The target is a LexA repressor DNA-binding domain-containing protein from Comamonadaceae: MKTITPRQLEVLTFMQAFFKDNDQTPPMALIAKHFGFRSPNAAQYHIDWLLRHGYLERNSLGNLKFSRDKTPQP

The starting binder is a nanobody (VHH) of 123 residues: QVQLVETGGGLVQAGGSLRLSCAASGSTSSINQMGWFRQAPGKEREFVATILEIGGFTYYADSVKGRFTISRDNGKNMVYLQMHSLKPEDTAIYYCAALSGPVPIHSGGGNYWGQGTQVTVSS

The site centres on a helical stretch of the target, where nonpolar P6, L9, L12 and F14 lie among polar T13 and Q16 and charged E10 and K20. Beside it are target strand residue F66 and loop residues including M1, Y55 and S67 to D69. The nanobody's CDR1 meets target T13 and K20, CDR2 spans the helix and loops, and CDR3 covers the early part of the helix. Numbering is sequential along each chain and follows no antibody scheme.

All structures and binding outcomes here are computed, not measured. Each variant is compared with the parent sequence, the best design up to that point.

G56->L, in CDR2, scores below the parent sequence. The glycine only grazes target D69, and with leucine the complex cannot be modelled reliably. So slight a contact explains little, though the loop may need glycine's small size or backbone freedom.

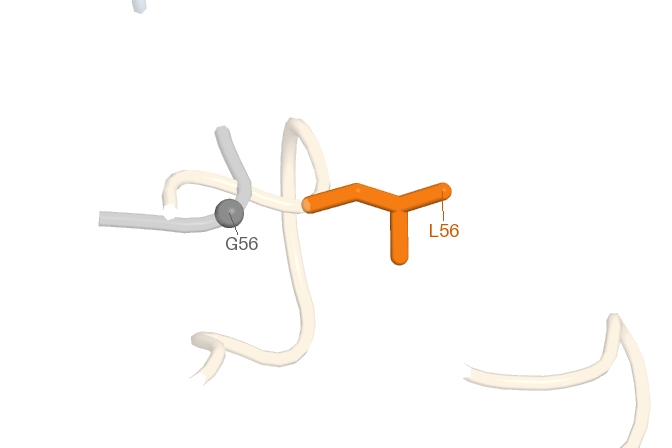
Binder mutation G56->L, with no target residue near enough to draw; close-ups show old side chains in gray, new ones in orange and target residues in blue. Only one of the repeated predictions is pictured each time, with dashes for its possible hydrogen bonds; some don't hold up in repeat predictions, and the text doesn't count them.

With L52->R and I54->E, both in CDR2, predicted affinity decreases sharply. In the parent, L52 rests against target L9 and L12, while I54 lies against target Q16 and F66 and hydrogen-bonds to Q16 through its backbone. The variant has no dependable binding mode. Burying charges on this largely nonpolar patch is probably costly, but the two effects cannot be separated.

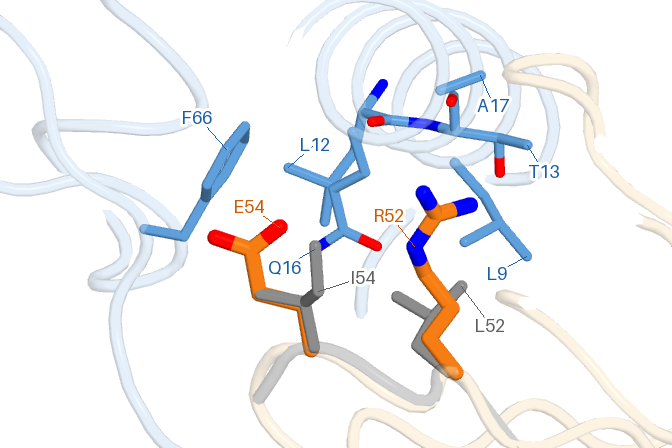
L52->R and I54->E overlaid on the parent pose, with target L9, L12, Q16 and F66.

N32->D, in CDR1, is expected to reduce affinity. The asparagine lies against target K20, so an aspartate might seem a natural partner, yet the binder can no longer be placed with confidence. A nearby lysine does not guarantee a useful salt bridge.

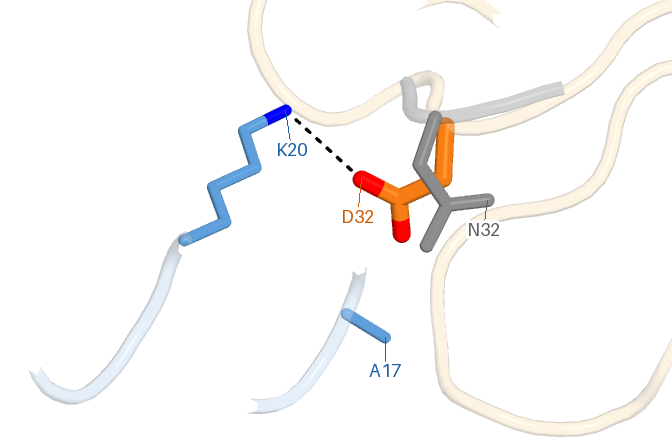
N32->D beside target A17 and K20.

Pairing S30->D in CDR1 with G55->S in CDR2 sends computed binding far down. Binder S30 only brushes target K20, whereas G55 shares a backbone-to-backbone hydrogen bond with target D69. No reliable complex emerges. A side chain at position 55 may disturb that close approach, although the new acid could also be responsible.

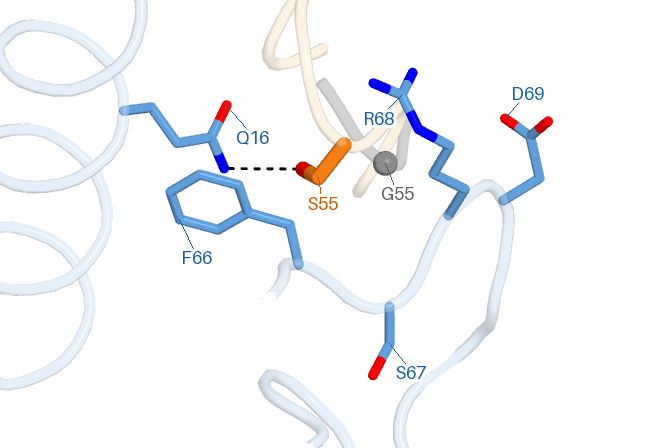
G55->S with target Q16, F66, S67, R68 and D69.

N32->L, in CDR1, outperforms the parent sequence in silico. Where asparagine met target K20, leucine settles against target Q16 and A17, while the backbone hydrogen bond from binder I54 to Q16 is lost. Leucine plausibly suits the alanine methyl group and the aliphatic part of the glutamine better than a polar side chain does. This mutation is carried forward.

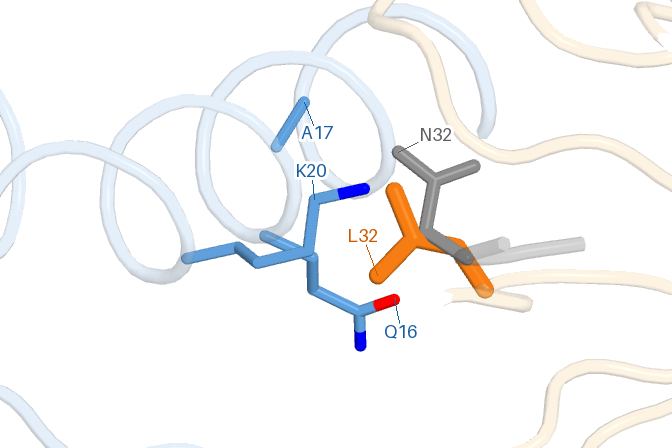
N32->L with target Q16, A17 and K20.

The CDR2 pair I54->E and Y59->E scores far below the new parent sequence. Binder I54 had contacted target Q16, F66 and R68, and Y59 had covered target P6 and L9. With the glutamates, the binding mode is uncertain. Even with target R68 nearby, acids seem poor replacements for this nonpolar contact, though neither is tested alone.

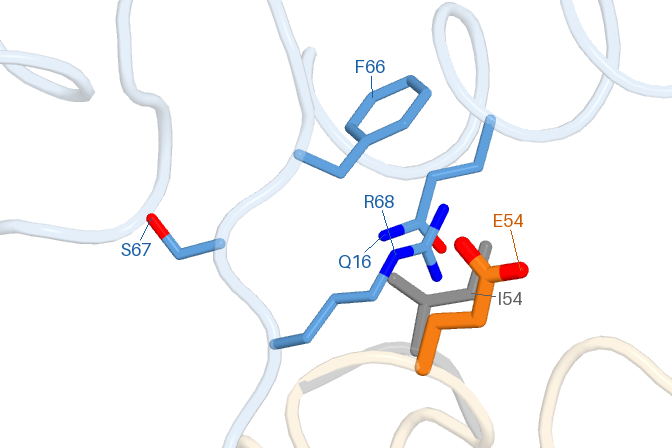
I54->E overlaid on the parent pose, near target Q16, F66, S67 and R68.

Y59->R, in CDR2, greatly decreases predicted affinity. The tyrosine ring lies over target P6 and L9, and the arginine variant finds no trustworthy placement. Arginine is also large, so size alone appears insufficient: proline and leucine probably prefer an uncharged ring face.

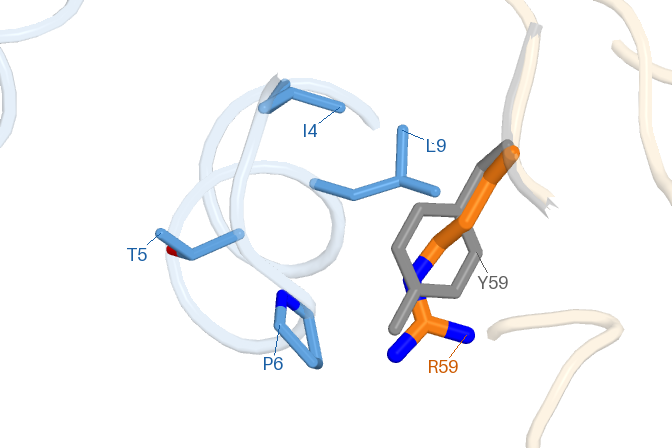
Y59->R overlaid on the parent pose, near target I4, T5, P6 and L9.

A variant combining Q33->E in CDR1 and G55->N in CDR2 underperforms badly in silico. In the parent, Q33 hydrogen-bonds to target T13, and G55 skims target S67, R68 and D69. The variant's pose is unresolved. Glutamate gives up the amide's hydrogen-bond donor and asparagine may crowd the loop, so either could contribute.

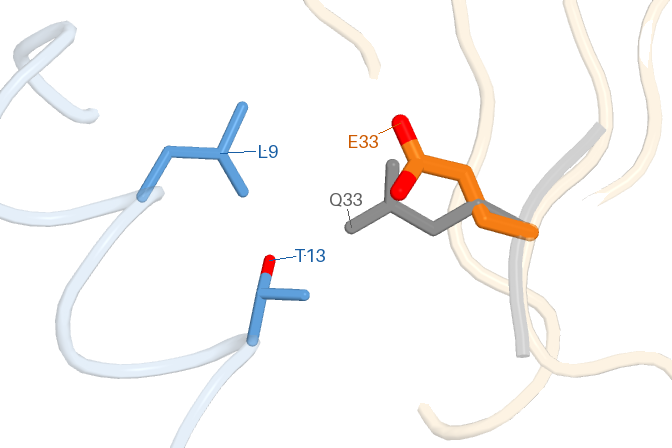
Q33->E overlaid on the parent pose, beside target L9 and T13.

Computed binding goes down steeply with L52->G in CDR2. The side chain that reached target L9 and L12 is gone, and no convincing complex is predicted. Glycine probably leaves a gap against these leucines and may also loosen the loop.

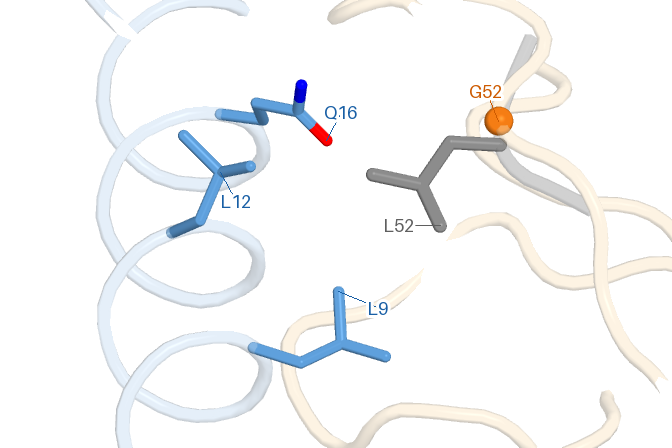
L52->G with target L9, L12 and Q16.

L99->A and H106->F, both in CDR3, are together expected to enhance affinity. Position 99 goes from a glancing touch of target T13 to no consistent contact. Phenylalanine gives up histidine's hydrogen bond to the target P6 backbone, but stays against P6 and L9 and extends to E10.

Elsewhere, binder L32 gains contact with target K20, binder P102 reaches target A17, and the I54 backbone regains its hydrogen bond to target Q16, while binder S107 loses its bond to target E10. Broader packing may outweigh the lost polar contacts, though neither mutation can take sole credit. Both enter the parent sequence.

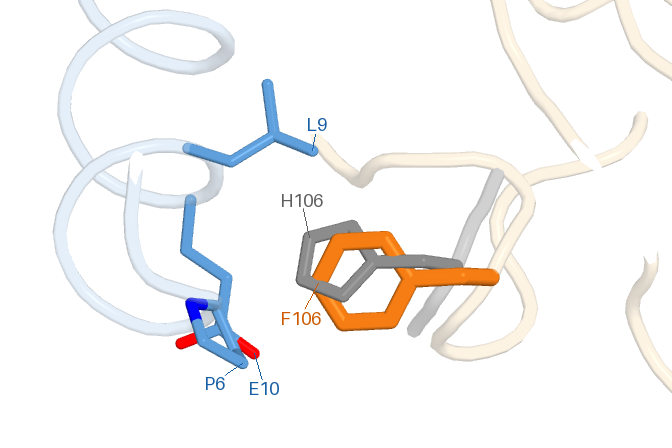
H106->F with target P6, L9 and E10.

L52->S, in CDR2, scores far below this parent. Leucine's contact with target L9 and L12 gives way to an ill-defined complex. Serine is presumably too short and too polar to cover that surface.

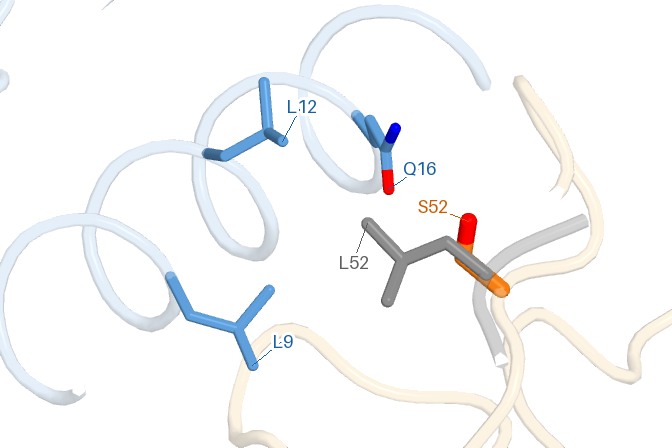
L52->S with target L9, L12 and Q16.

Predicted affinity decreases when I54->N in CDR2 accompanies G101->Q in CDR3. The nanobody adopts a different pose. Position 54 leaves target Q16, F66 and R68 to hydrogen-bond with E10, and position 101 trades faint contact with target T13 and A17 for faint contact with K70. The new hydrogen bond thus belongs to a rearranged interface and apparently does not repay what is lost.

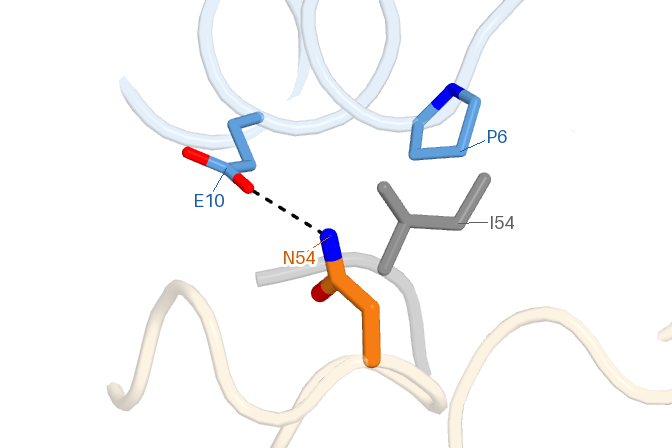
I54->N near target P6 and E10, with the parent binder overlaid on the variant's pose.

L52->Y, in CDR2, underperforms in silico. Tyrosine keeps target L9 but exchanges L12 for T13, to which it hydrogen-bonds. Binder Q33 loses its own bond to T13, binder Y59 loses target P6, and binder F57 loses target M1 while gaining L12. The ring seems to supply some of leucine's nonpolar contact at the price of unsettling its neighbours.

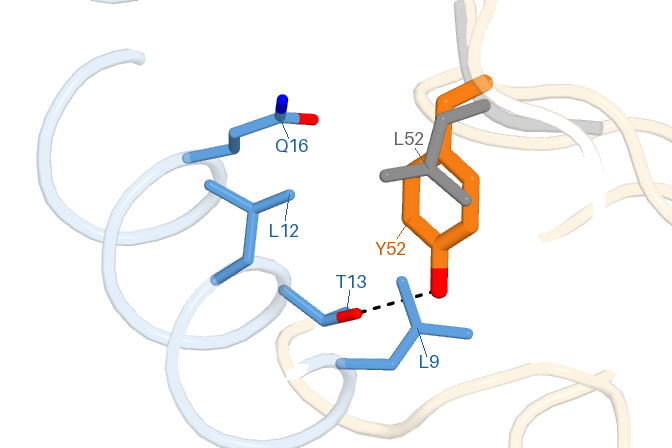
L52->Y with target L9, L12, T13 and Q16.

With I54->V in CDR2 and V103->R in CDR3, computed binding goes down. Valine still meets target Q16 and F66, but lacks the R68 contact and the backbone bond to Q16. Position 103 only grazes target T13 in either form. Binder Q33, F57 and P104 also lose their links to target T13, K70 and L9, respectively. The shorter side chain at 54 is a plausible cause, but it is not isolated.

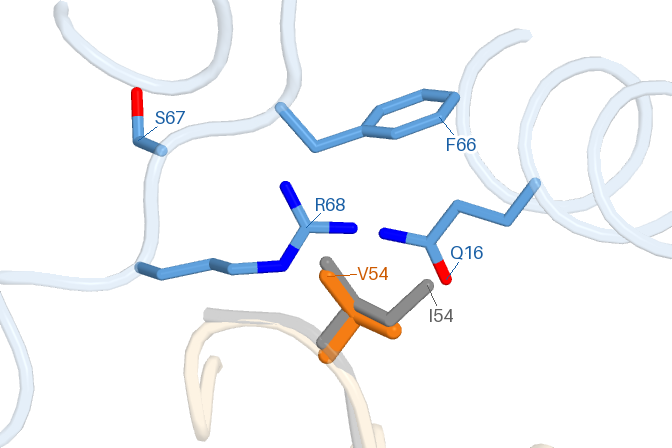
I54->V with target Q16, F66, S67 and R68.

A99->G with V103->R, both in CDR3, leaves predicted affinity about the same, and the parent sequence is retained. Position 99 has no lasting target contact before or after, and 103 stays marginal to target T13. Binder Q33 loses its bond to T13 and P102 its contact with target A17, without evident net cost. This hints that I54->V mattered more in the previous variant.

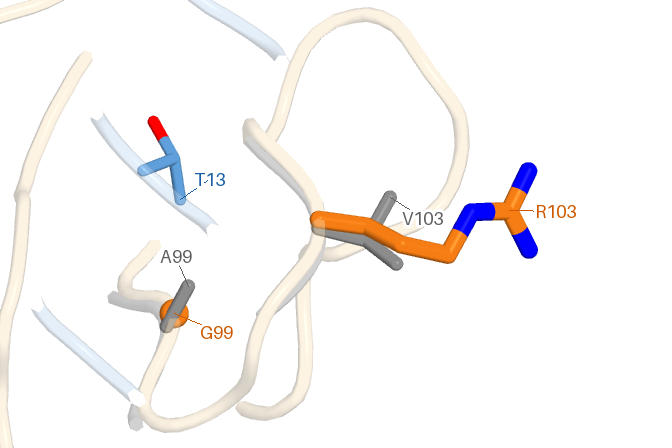
A99->G and V103->R with target T13.

G56->D and F57->G, neighbours in CDR2, are expected to reduce affinity severely. In the parent, G56 lightly touches target K70 and P72, while F57 lies against target M1, Y55 and K70. The variant cannot be placed reliably. Removing the ring probably sacrifices substantial packing, though replacing G56 was also unfavourable earlier.

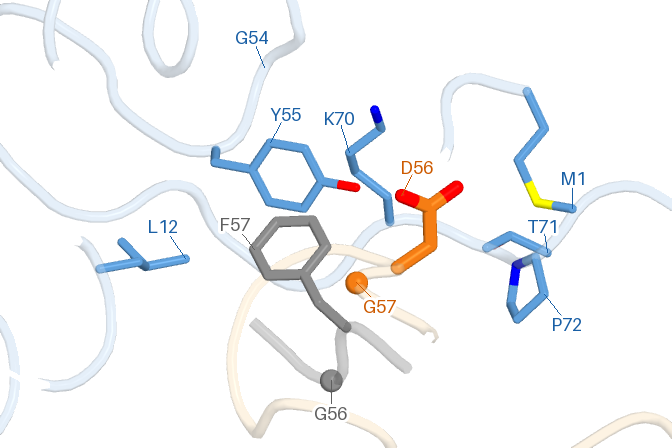
G56->D and F57->G with target M1, Y55, K70 and P72.

F57->Y in CDR2 plus F106->N in CDR3 scores far below the parent sequence. Tyrosine keeps target Y55 and K70 and hydrogen-bonds to the backbone of target G54, but loses M1. Asparagine merely brushes target L9, where phenylalanine covered P6, L9 and E10. Binder S107 regains its bond to E10, while binder I54 and P102 lose target R68 and A17, respectively. Added hydrogen bonds apparently fail to offset the lost packing.

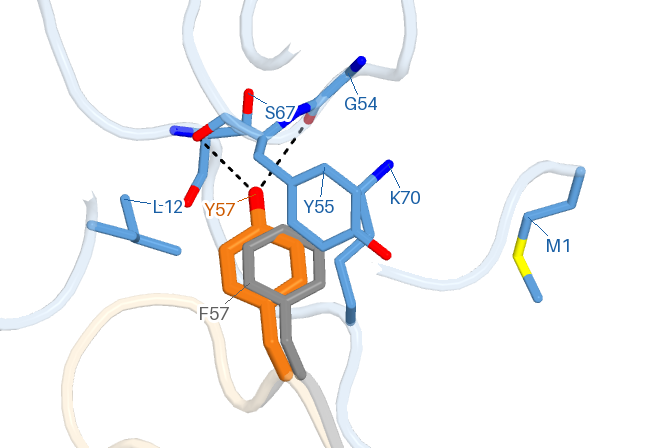
F57->Y with target M1, G54, Y55 and K70.

L32->I, in CDR1, decreases predicted affinity. Isoleucine retains leucine's contacts with target A17 and K20 and adds Q16, while binder P104 loses target L9. These contacts do not clearly explain the result. Branching closer to the backbone may fit less comfortably here.

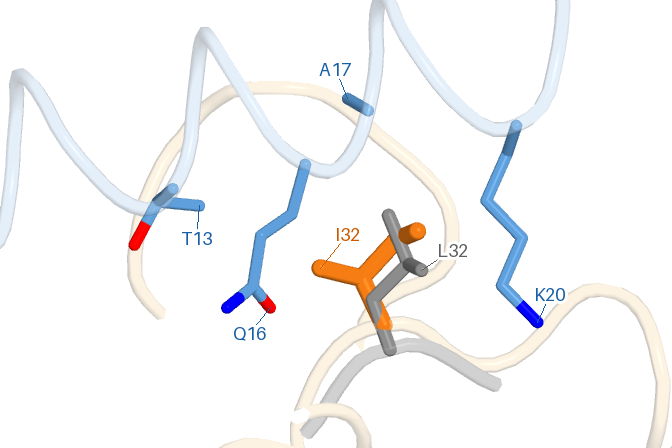
L32->I with target T13, Q16, A17 and K20.

With I105->L and S107->R, both in CDR3, computed binding goes up. Neither side chain at 105 holds a steady target contact. At 107, serine scarcely reaches target E10, whereas arginine lies along it and forms a salt bridge. Binder P104 loses its contact with target L9. The charge pairing is the likelier source of the gain, although the mutations are not tested apart. Both are kept.

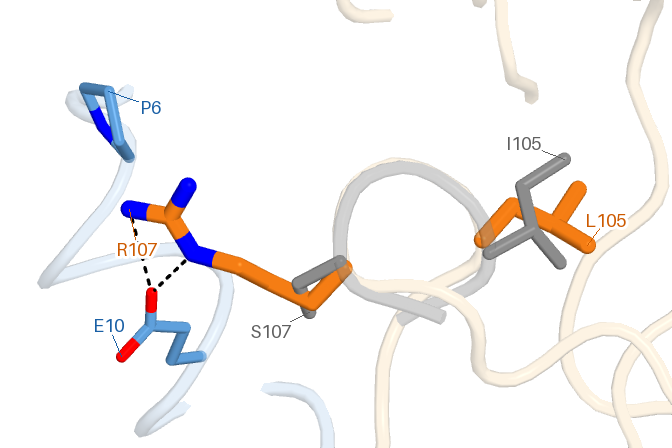
I105->L and S107->R with target P6 and E10.

The best design carries N32->L, L99->A, I105->L, H106->F and S107->R. It has a confidently modelled interface and scores far above the starting nanobody in silico.

Its sequence is: QVQLVETGGGLVQAGGSLRLSCAASGSTSSILQMGWFRQAPGKEREFVATILEIGGFTYYADSVKGRFTISRDNGKNMVYLQMHSLKPEDTAIYYCAAASGPVPLFRGGGNYWGQGTQVTVSS

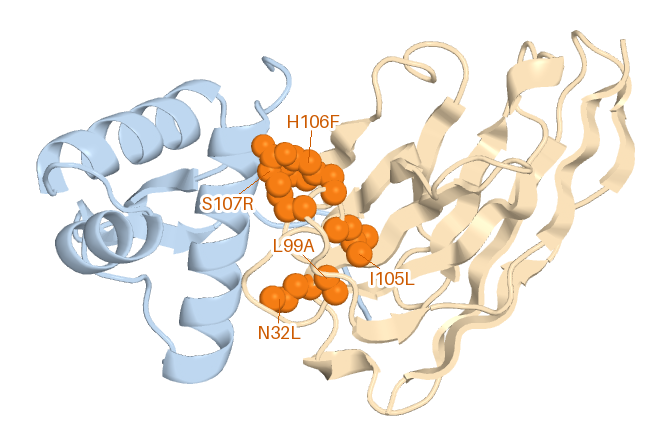
The whole final complex, with the target in pale blue, the binder in pale orange and side chains that differ from the start as orange spheres.

For this target, the predictions favour broad nonpolar coverage with a few well-placed polar partners. In CDR2, that means leucine at 52 against target L9 and L12, isoleucine at 54 against Q16, F66 and R68, phenylalanine at 57 against M1 and Y55, and tyrosine at 59 over I4, P6 and L9. In CDR1, leucine is preferred at 32, beside target A17 and K20, and Q33 supplies a hydrogen bond to T13. In CDR3, the favoured design has phenylalanine at 106 over target P6, L9 and E10, and arginine at 107 paired with E10. Binder P102 and P104 also line the helix, but are never varied.

The evidence is most direct at binder positions 32, 52 and 59, where single mutations isolate the effect, while 99 and 103 appear more tolerant. The predictions argue against charges on the nonpolar face of CDR2, a much smaller or bulkier residue at 52, an acid at 32, replacing the glycines at 56 and possibly 55, and giving up aromatic packing for hydrogen bonds.